The target is a bacterial addiction module toxin of the RelE/StbE family.

Target sequence: MRVRYTPQAKSDLAEIFSFIARDNPAAARRVVADIRRDIMLVSDNPGIGRPGRIAGTRELVISQLPYIAAYRQQSAGIDVLAVLHTARDWPQSL

Starting minibinder sequence: SDEALREVFAAISEADQRELRSILAQISPEVARGLVERLLPMVRGRPATPEQNERFGAAMQRVWPQDDALAQRMVNLLRRVRDAAQ

Co-folded model of the target and the binder:
Amino acid sequence: MRVRYTPQAKSDLAEIFSFIARDNPAAARRVVADIRRDIMLVSDNPGIGRPGRIAGTRELVISQLPYIAAYRQQSAGIDVLAVLHTARDWPQSL
Amino acid sequence: SDEALREVFAAISEADQRELRSILAQISPEVARGLVERLLPMVRGRPATPEQNERFGAAMQRVWPQDDALAQRMVNLLRRVRDAAQ
Repeated sequence: MRVRYTPQAKSDLAEIFSFIARDNPAAARRVVADIRRDIMLVSDNPGIGRPGRIAGTRELVISQLPYIAAYRQQSAGIDVLAVLHTARDWPQSL
Repeated sequence: SDEALREVFAAISEADQRELRSILAQISPEVARGLVERLLPMVRGRPATPEQNERFGAAMQRVWPQDDALAQRMVNLLRRVRDAAQ
């Protein structure tokens, strides 16, 4: 199964990394690795995520972290559209 | 099947056994089949087949609109079993 990260999703991960790495670079690496690992679970099981708030998307709550991966199922895998903090305002479109 | 269920139970922690029993008591036999058959390759250290993935995906799509909390518990159990099998 193919996993593609959109430019927005790549930027989201970089933001998450930079925010945490200011104080704890090792934790930043672990958090990003955990997010990527859960996304791999979704790529194997695209139907596992809940229906997303934006039509045509699905969401996976990242294990034990305050993040949600928004993604779209594709014929050969998934497109990861955004990685959002659970307390943030949700975007109107992806 | 009964054989797949017994194998999964034997391979997971007591805490995960309790959670699996609780989940199984709340879902249909068809959803339960999807869950157990998806857990089986994890405890065996093997990749899931396309059929196992599709059946589990369909099961999850049925549970999410009916009971968000239960669906999330099923996802969390799958993650823990994956992580323990590492």

All structures here are predicted, and every verdict on binding is computed from them rather than measured.

## Trial 1: Gln61Tyr + Asp83Glu

The sequence containing Gln61Tyr + Asp83Glu is predicted to bind about as tightly as the starting design. In binder helix 4, Gln61 rests against target Arg58. Tyrosine keeps that contact, reaches target Gly47 and hydrogen-bonds to target Gln73, while binder Met60 shifts from target Ile48 to Gly47. In helix 5, position 83 trades a glancing contact with target Arg37 for one with Ser63. The added contacts bring no clear benefit, so the starting design remains the running best.

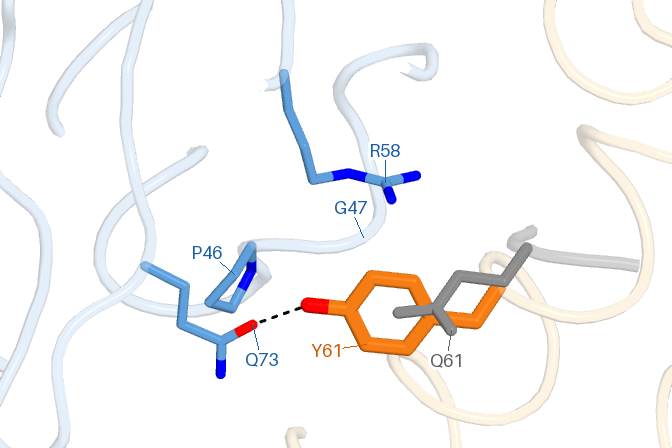
Gln61Tyr, with the old side chain in gray, the new one in orange, and target Pro46, Gly47, Arg58 and Gln73 in blue. Dashes in these pictures mark polar contacts in a single prediction; a bond that most other predictions lack is treated as absent in the text.

## Trial 2: Leu78Val

On this prediction, Leu78Val would make binding little different. Leu78, in binder helix 5, only grazes target Leu41 and Ile48, and the shorter valine grazes Leu41 alone. There is probably little packing here to lose. The replacement is not kept.

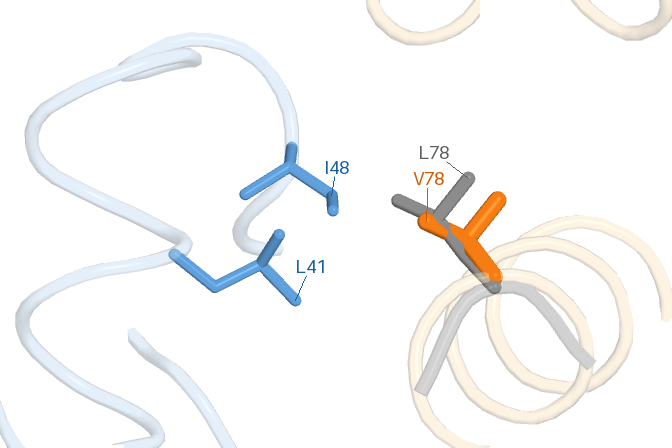
Leu78Val beside target Leu41 and Ile48.

## Trial 3: Arg82Glu

After Arg82Glu, affinity for the target is expected to decrease. Arg82, in binder helix 5, lies against target Arg37 and Leu41, hydrogen-bonds to the Arg37 backbone and forms a salt bridge with target Asp38. The glutamate variant cannot be placed reliably on the target. Arginine's reach and bonding seem to outweigh its closeness to the positive Arg37, whereas glutamate may be repelled by Asp38. Arg82 stays.

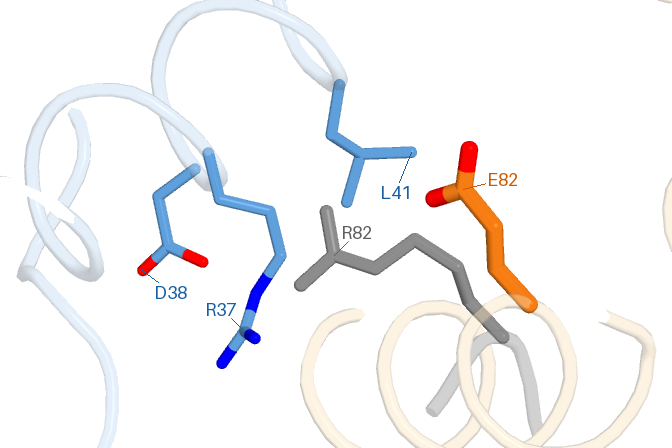
Arg82Glu with target Arg37, Asp38 and Leu41.

## Trial 4: Asp83Ala

With Asp83Ala, the predicted affinity stays about where it was. Binder Asp83 only brushes target Arg37, and alanine makes no lasting contact, which suggests that the acidic group contributes little. The running best is unchanged.

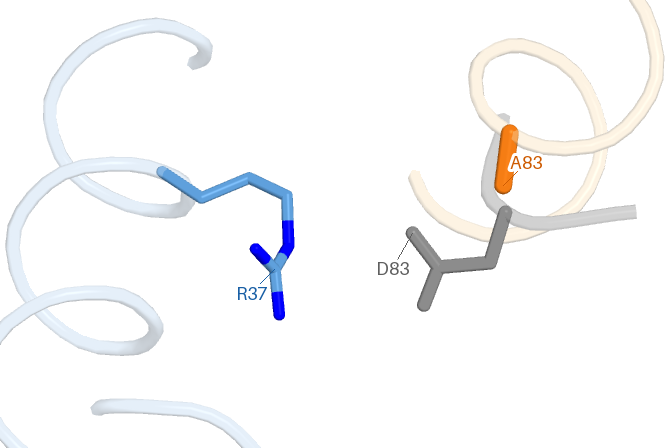
Asp83Ala near target Arg37.

## Trial 5: Arg62Glu + Trp64Tyr

The Arg62Glu + Trp64Tyr variant gains predicted affinity and becomes the running best. Both positions lie in binder helix 4, where neither residue at 62 makes a consistent target contact. Trp64 hydrogen-bonds to the backbone of target Ile48 and covers Gly49, Arg50 and Pro51 in the same loop. Tyrosine keeps the bond and the contacts with Gly49 and Arg50, while binder Met60 loses its packing against Ile48. The smaller ring may suit this loop better, but this trial cannot separate the two replacements.

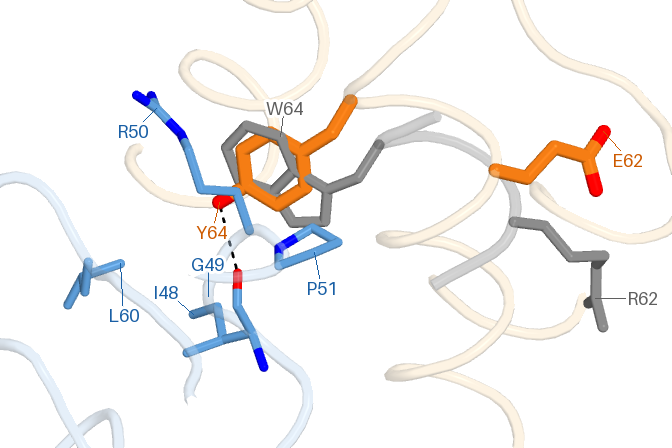
Arg62Glu + Trp64Tyr with target Ile48, Gly49, Arg50, Pro51 and Leu60.

## Trial 6: Val31Thr

Val31Thr appears highly beneficial to predicted binding. Position 31 sits in binder helix 3, and neither valine nor the similarly sized, more polar threonine engages the target steadily. The contacts do not explain the gain, though an indirect effect on the binder's helices is possible. Thr31 joins Glu62 and Tyr64 in the running best.

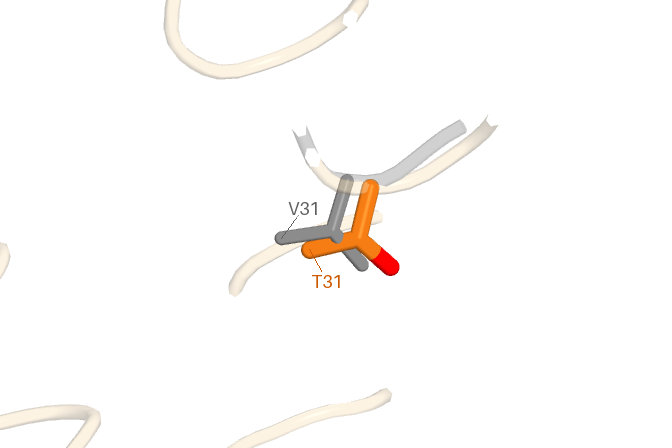
Val31Thr, with no target residue close enough to be drawn.

## Trial 7: Tyr64Trp

The sequence containing Tyr64Trp is predicted to bind far more loosely. In the running best, Tyr64 now lies along the target loop from Ile48 to Pro51. Tryptophan covers the same stretch and adds a hydrogen bond to the Gly49 backbone. Elsewhere, however, binder Arg38 loses its bond to the backbone of target Asp44, and binder Asp68 loses its salt bridge with target Arg50.

The larger ring may shift the binder at the expense of these polar contacts. This reversal isolates position 64 and supports keeping tyrosine.

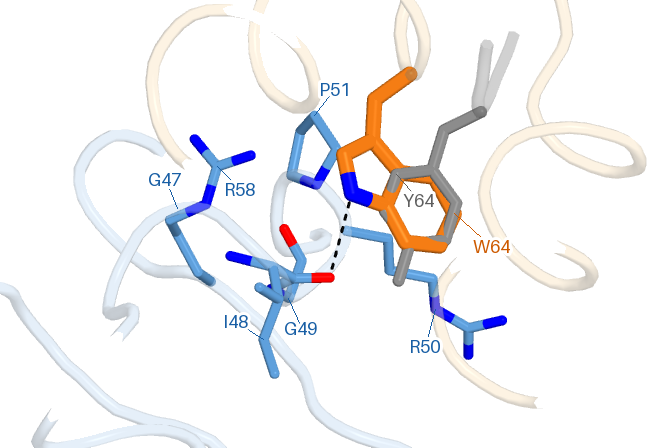
Tyr64Trp against target Gly47 through Pro51 and Arg58.

## Trial 8: Met60Phe

On this prediction, Met60Phe would make binding much weaker. Met60, in binder helix 4, skims target Gly47 and Ile48. Phenylalanine presses against Ile48, but the bond from binder Arg38 to target Asp44 disappears again. A rigid ring may crowd a space that flexible methionine fits, and Met60 is retained.

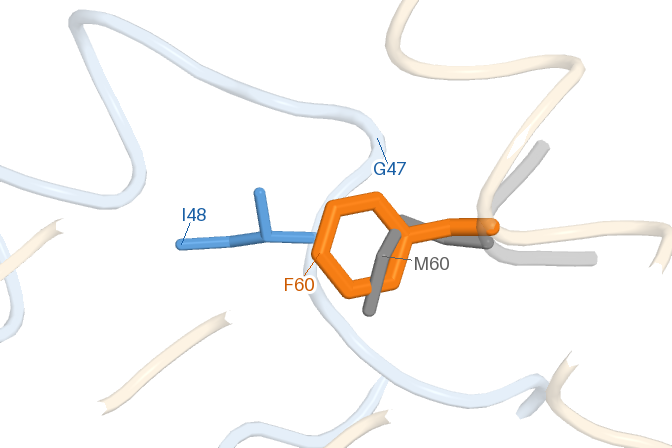
Met60Phe beside target Gly47 and Ile48.

## Trial 9: Phe56Leu

After Phe56Leu, affinity is expected to decrease sharply. Phe56, in binder helix 4, rests on target Ile48. Leucine touches both Ile48 and target Asn45, and binder Asn53 and Gln61 gain hydrogen bonds to the target backbone, yet binder Arg38 loses its own to target Asp44. The broad phenyl ring may seat the helix in a way leucine cannot. Phe56 stays.

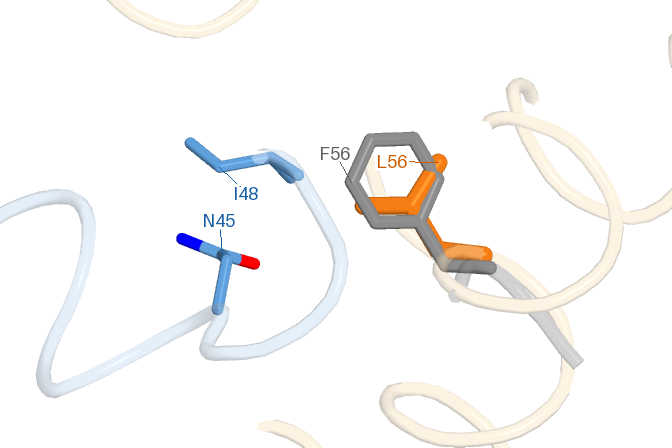
Phe56Leu with target Asn45 and Ile48.

## Trial 10: Asp83Lys

With Asp83Lys, the computed affinity holds roughly steady. Binder Asp83 forms a salt bridge with target Arg37 in the running best, and lysine gives it up without finding a new partner. Neighbouring binder Arg82 moves away from the charge of Arg37 and loses its backbone bond there, instead meeting target Met40 and pairing with target Asp44. That rearrangement may offset the loss. Lysine is not carried forward.

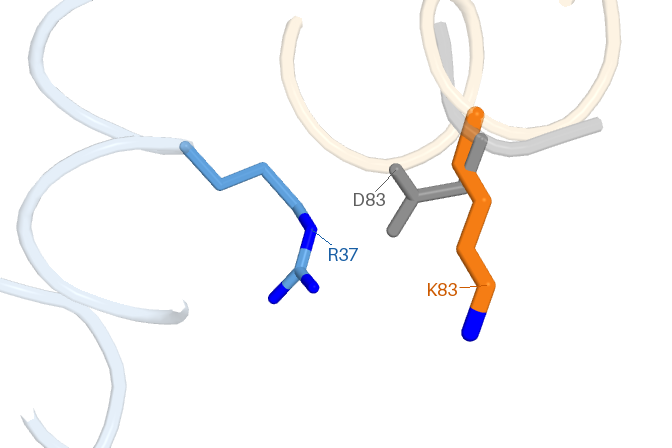
Asp83Lys near target Arg37.

## Trial 11: Asn53Tyr + Asp83Tyr

The Asn53Tyr + Asp83Tyr variant loses a great deal of predicted affinity. Asn53, in binder helix 4, lightly touches target Asp44, Asn45 and Pro46, while binder Asp83 pairs with target Arg37. With both tyrosines, no dependable binding arrangement emerges. The earlier tolerance at 83 makes bulk at 53 the likelier cause, but neither tyrosine is tested alone. Both are dropped.

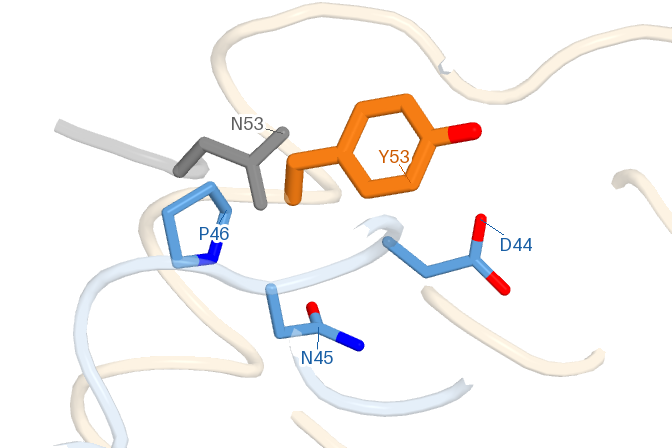
Asn53Tyr with target Asp44, Asn45 and Pro46.

## Trial 12: Arg38Lys

Arg38Lys appears detrimental to modelled binding. From binder helix 3, Arg38 hydrogen-bonds to target Asn45 and the backbone of target Asp44. Lysine keeps both bonds and adds packing against Asn45, so the contacts do not account for the decline. Arginine's flat, branched tip may offer better bonding geometry, and it is retained.

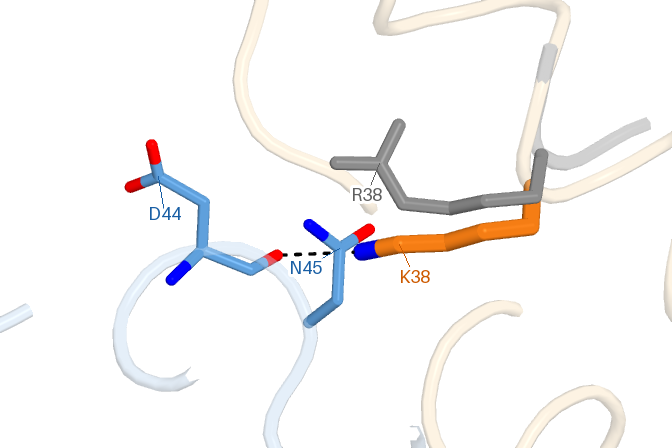
Arg38Lys beside target Asp44 and Asn45.

## Trial 13: Leu40Arg

The sequence containing Leu40Arg is predicted to bind more tightly and becomes the running best. Neither residue at this site in binder helix 3 holds a contact with the target, and binder Arg79 loses its packing against target Leu41. The interface offers no clear explanation. A charged side chain may simply suit this part of the binder better than a hydrophobic one.

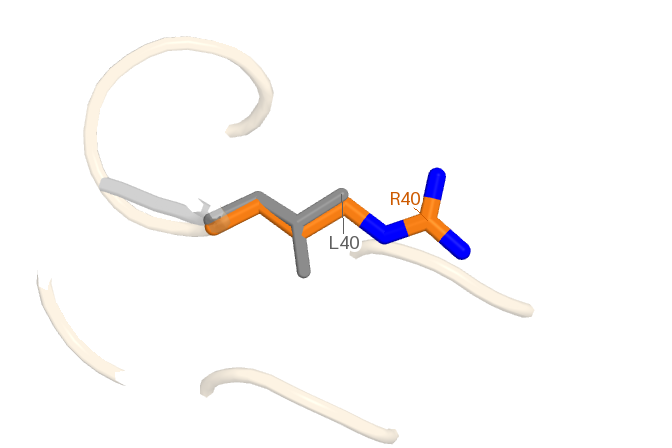
Leu40Arg, with no target residue near enough to show.

## Trial 14: Val75Thr + Arg79Leu

On this prediction, Val75Thr + Arg79Leu would make binding far weaker. In binder helix 5, Val75 nestles against target Ile48 and Leu60. Binder Arg79 forms a salt bridge with target Asp38, bonds to the backbone of target Val61 and leans on target Ser63. The variant's placement is uncertain. Threonine brings a hydroxyl to a hydrophobic patch, and leucine removes a charge and its hydrogen bonding, so either could be responsible. Neither is kept.

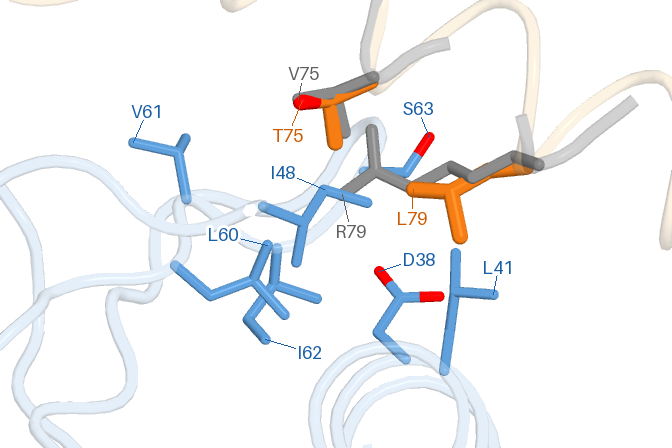
Val75Thr + Arg79Leu with target residues including Asp38, Ile48, Leu60, Val61 and Ser63.

## Trial 15: Arg79Glu

After Arg79Glu, affinity is expected to drop steeply, and the model finds no convincing way to seat the binder. Glutamate cannot donate arginine's hydrogen bond to target Val61, and it would put a negative charge near target Asp38. Because binder Val75 is untouched, this trial points to Arg79 as important in its own right. The arginine stays.

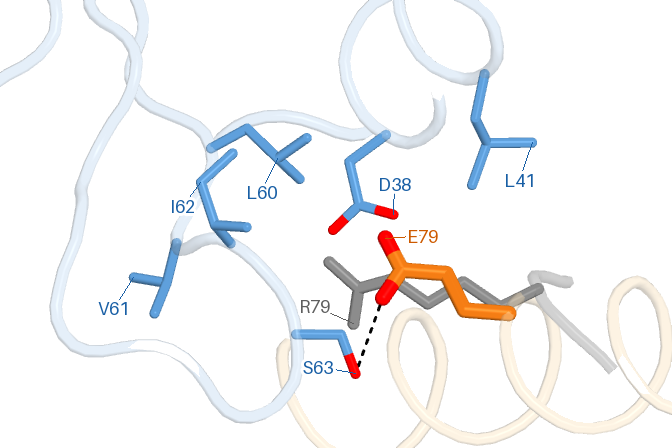
Arg79Glu with target Asp38, Leu41 and Leu60 through Ser63.

## Trial 16: Asn53Leu + Val75Met

With Asn53Leu + Val75Met, the predicted affinity falls a long way. The binder sits differently on the target, and neither new residue keeps a steady contact. Methionine may be too long for valine's place against target Ile48 and Leu60, or leucine may suit the polar edge at target Asp44 and Asn45 poorly. The effects cannot be separated, and the pair is discarded.

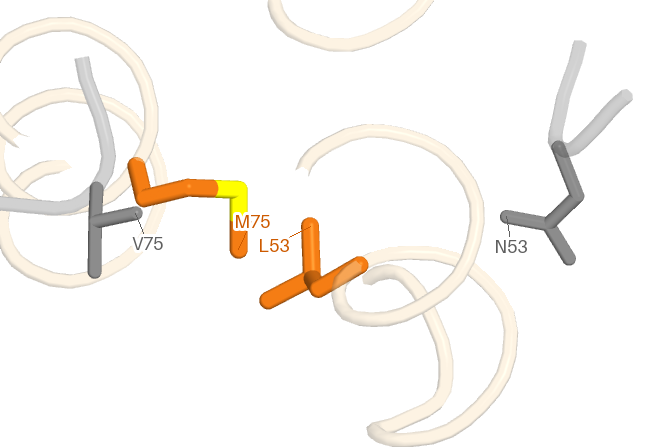
Asn53Leu + Val75Met, with the old binder laid onto the new pose and no target residue close enough to be drawn.

## Trial 17: Phe56Ile + Tyr64Phe

The Phe56Ile + Tyr64Phe variant loses much of its computed affinity. Isoleucine still touches target Ile48. Binder Tyr64 now hydrogen-bonds to the backbone of target Ile48 and Arg50; phenylalanine, lacking the hydroxyl, loses these bonds and its packing against Ile48, though it still covers Gly49 to Pro51. Binder Arg38 also releases target Asp44, and binder Val75 leaves target Leu60. The missing hydroxyl is a plausible cause, but so is the missing ring at 56, given trial 9. Neither replacement is kept.

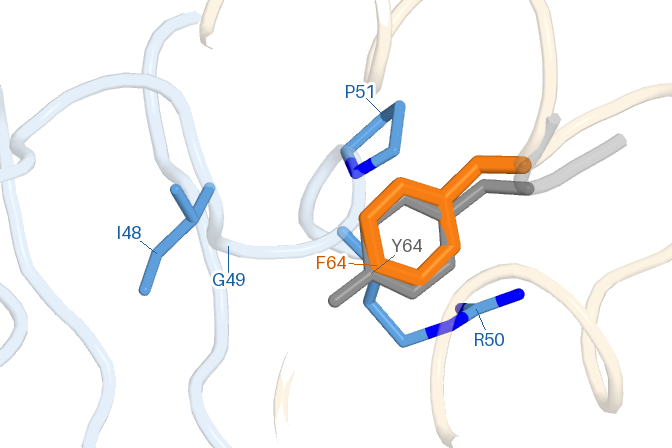
Tyr64Phe against target Ile48, Gly49, Arg50 and Pro51.

## Trial 18: Phe56Tyr

Phe56Tyr appears strongly detrimental to predicted binding. Binder Phe56 offers a nonpolar ring to target Ile48, and adding a hydroxyl leaves the complex without a trustworthy model. Together with the leucine and isoleucine variants, this suggests a site that needs phenylalanine's shape and has no room or partner for a polar tip. Phe56 remains.

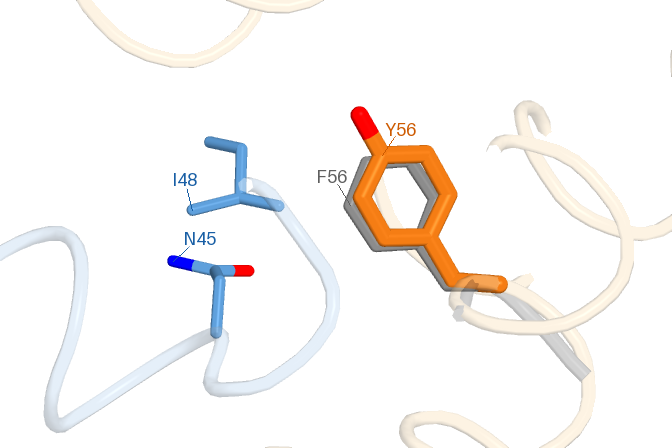
Phe56Tyr laid onto the earlier design's pose, with target Asn45 and Ile48.

## Trial 19: Tyr64Ala + Leu78Phe

The sequence containing Tyr64Ala + Leu78Phe is predicted to bind much more loosely, and its position on the target is unresolved. Alanine removes the ring and hydroxyl that hold the target loop from Ile48 to Pro51. Phenylalanine adds bulk where binder Leu78 only skims target Asn45 and Ile48. Losing tyrosine seems the likelier cause, although crowding at 78 cannot be excluded. The running best stands.

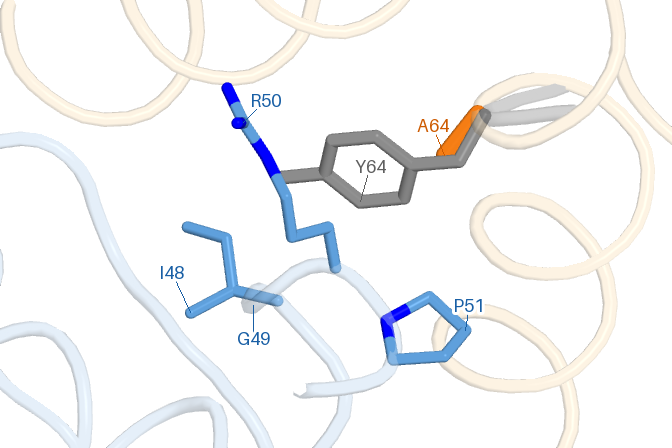
Tyr64Ala laid onto the earlier design's pose, with target Ile48 through Pro51.

## The final design and what the predictions favor

The overall best is the design from trial 13, carrying Val31Thr + Leu40Arg + Arg62Glu + Trp64Tyr. It is predicted to bind far better than the starting design, and its interface is modelled with confidence.

Final sequence: SDEALREVFAAISEADQRELRSILAQISPETARGLVERLRPMVRGRPATPEQNERFGAAMQEVYPQDDALAQRMVNLLRRVRDAAQ

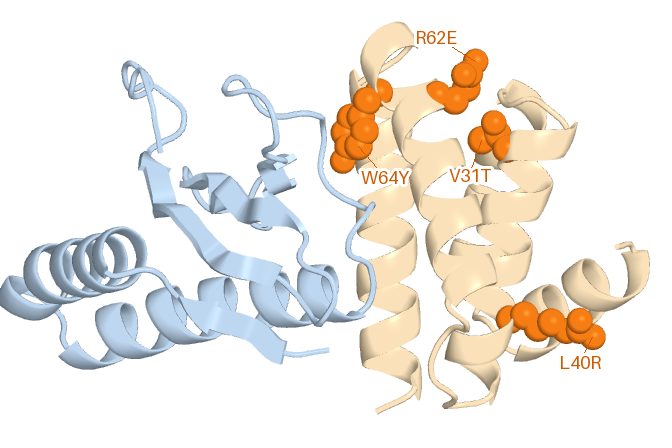
The whole final complex, with the target in pale blue, the binder in pale orange and the side chains that differ from the start as orange spheres.

The predictions favor a close fit around target Ile48 and its loop. On the binder, that means phenylalanine at 56, flexible methionine at 60 and tyrosine at 64, whose ring covers the loop while its hydroxyl bonds to the backbone. Compact, hydrophobic Val75 completes the patch, although it is only ever replaced alongside another residue.

Around this core, they favor binder arginines: Arg38 at target Asp44 and Asn45, Arg79 at target Asp38 and Val61, and Arg82 at target Arg37 and Leu41. Binder Asp68 adds a salt bridge to target Arg50 but is untested. Binder Thr31 and Arg40 help without steady target contact, while the contribution of Glu62 is unknown.

Binder positions 61 and 83 tolerate some change, and 78 accepts valine. The predictions argue against glutamate at 79 or 82, lysine at 38, larger side chains at 60 or 64, and every replacement tried at 56. An extra local contact is a poor guide here, since several variants that gain one also lose the bond from binder Arg38 to target Asp44 and are predicted to bind far more weakly.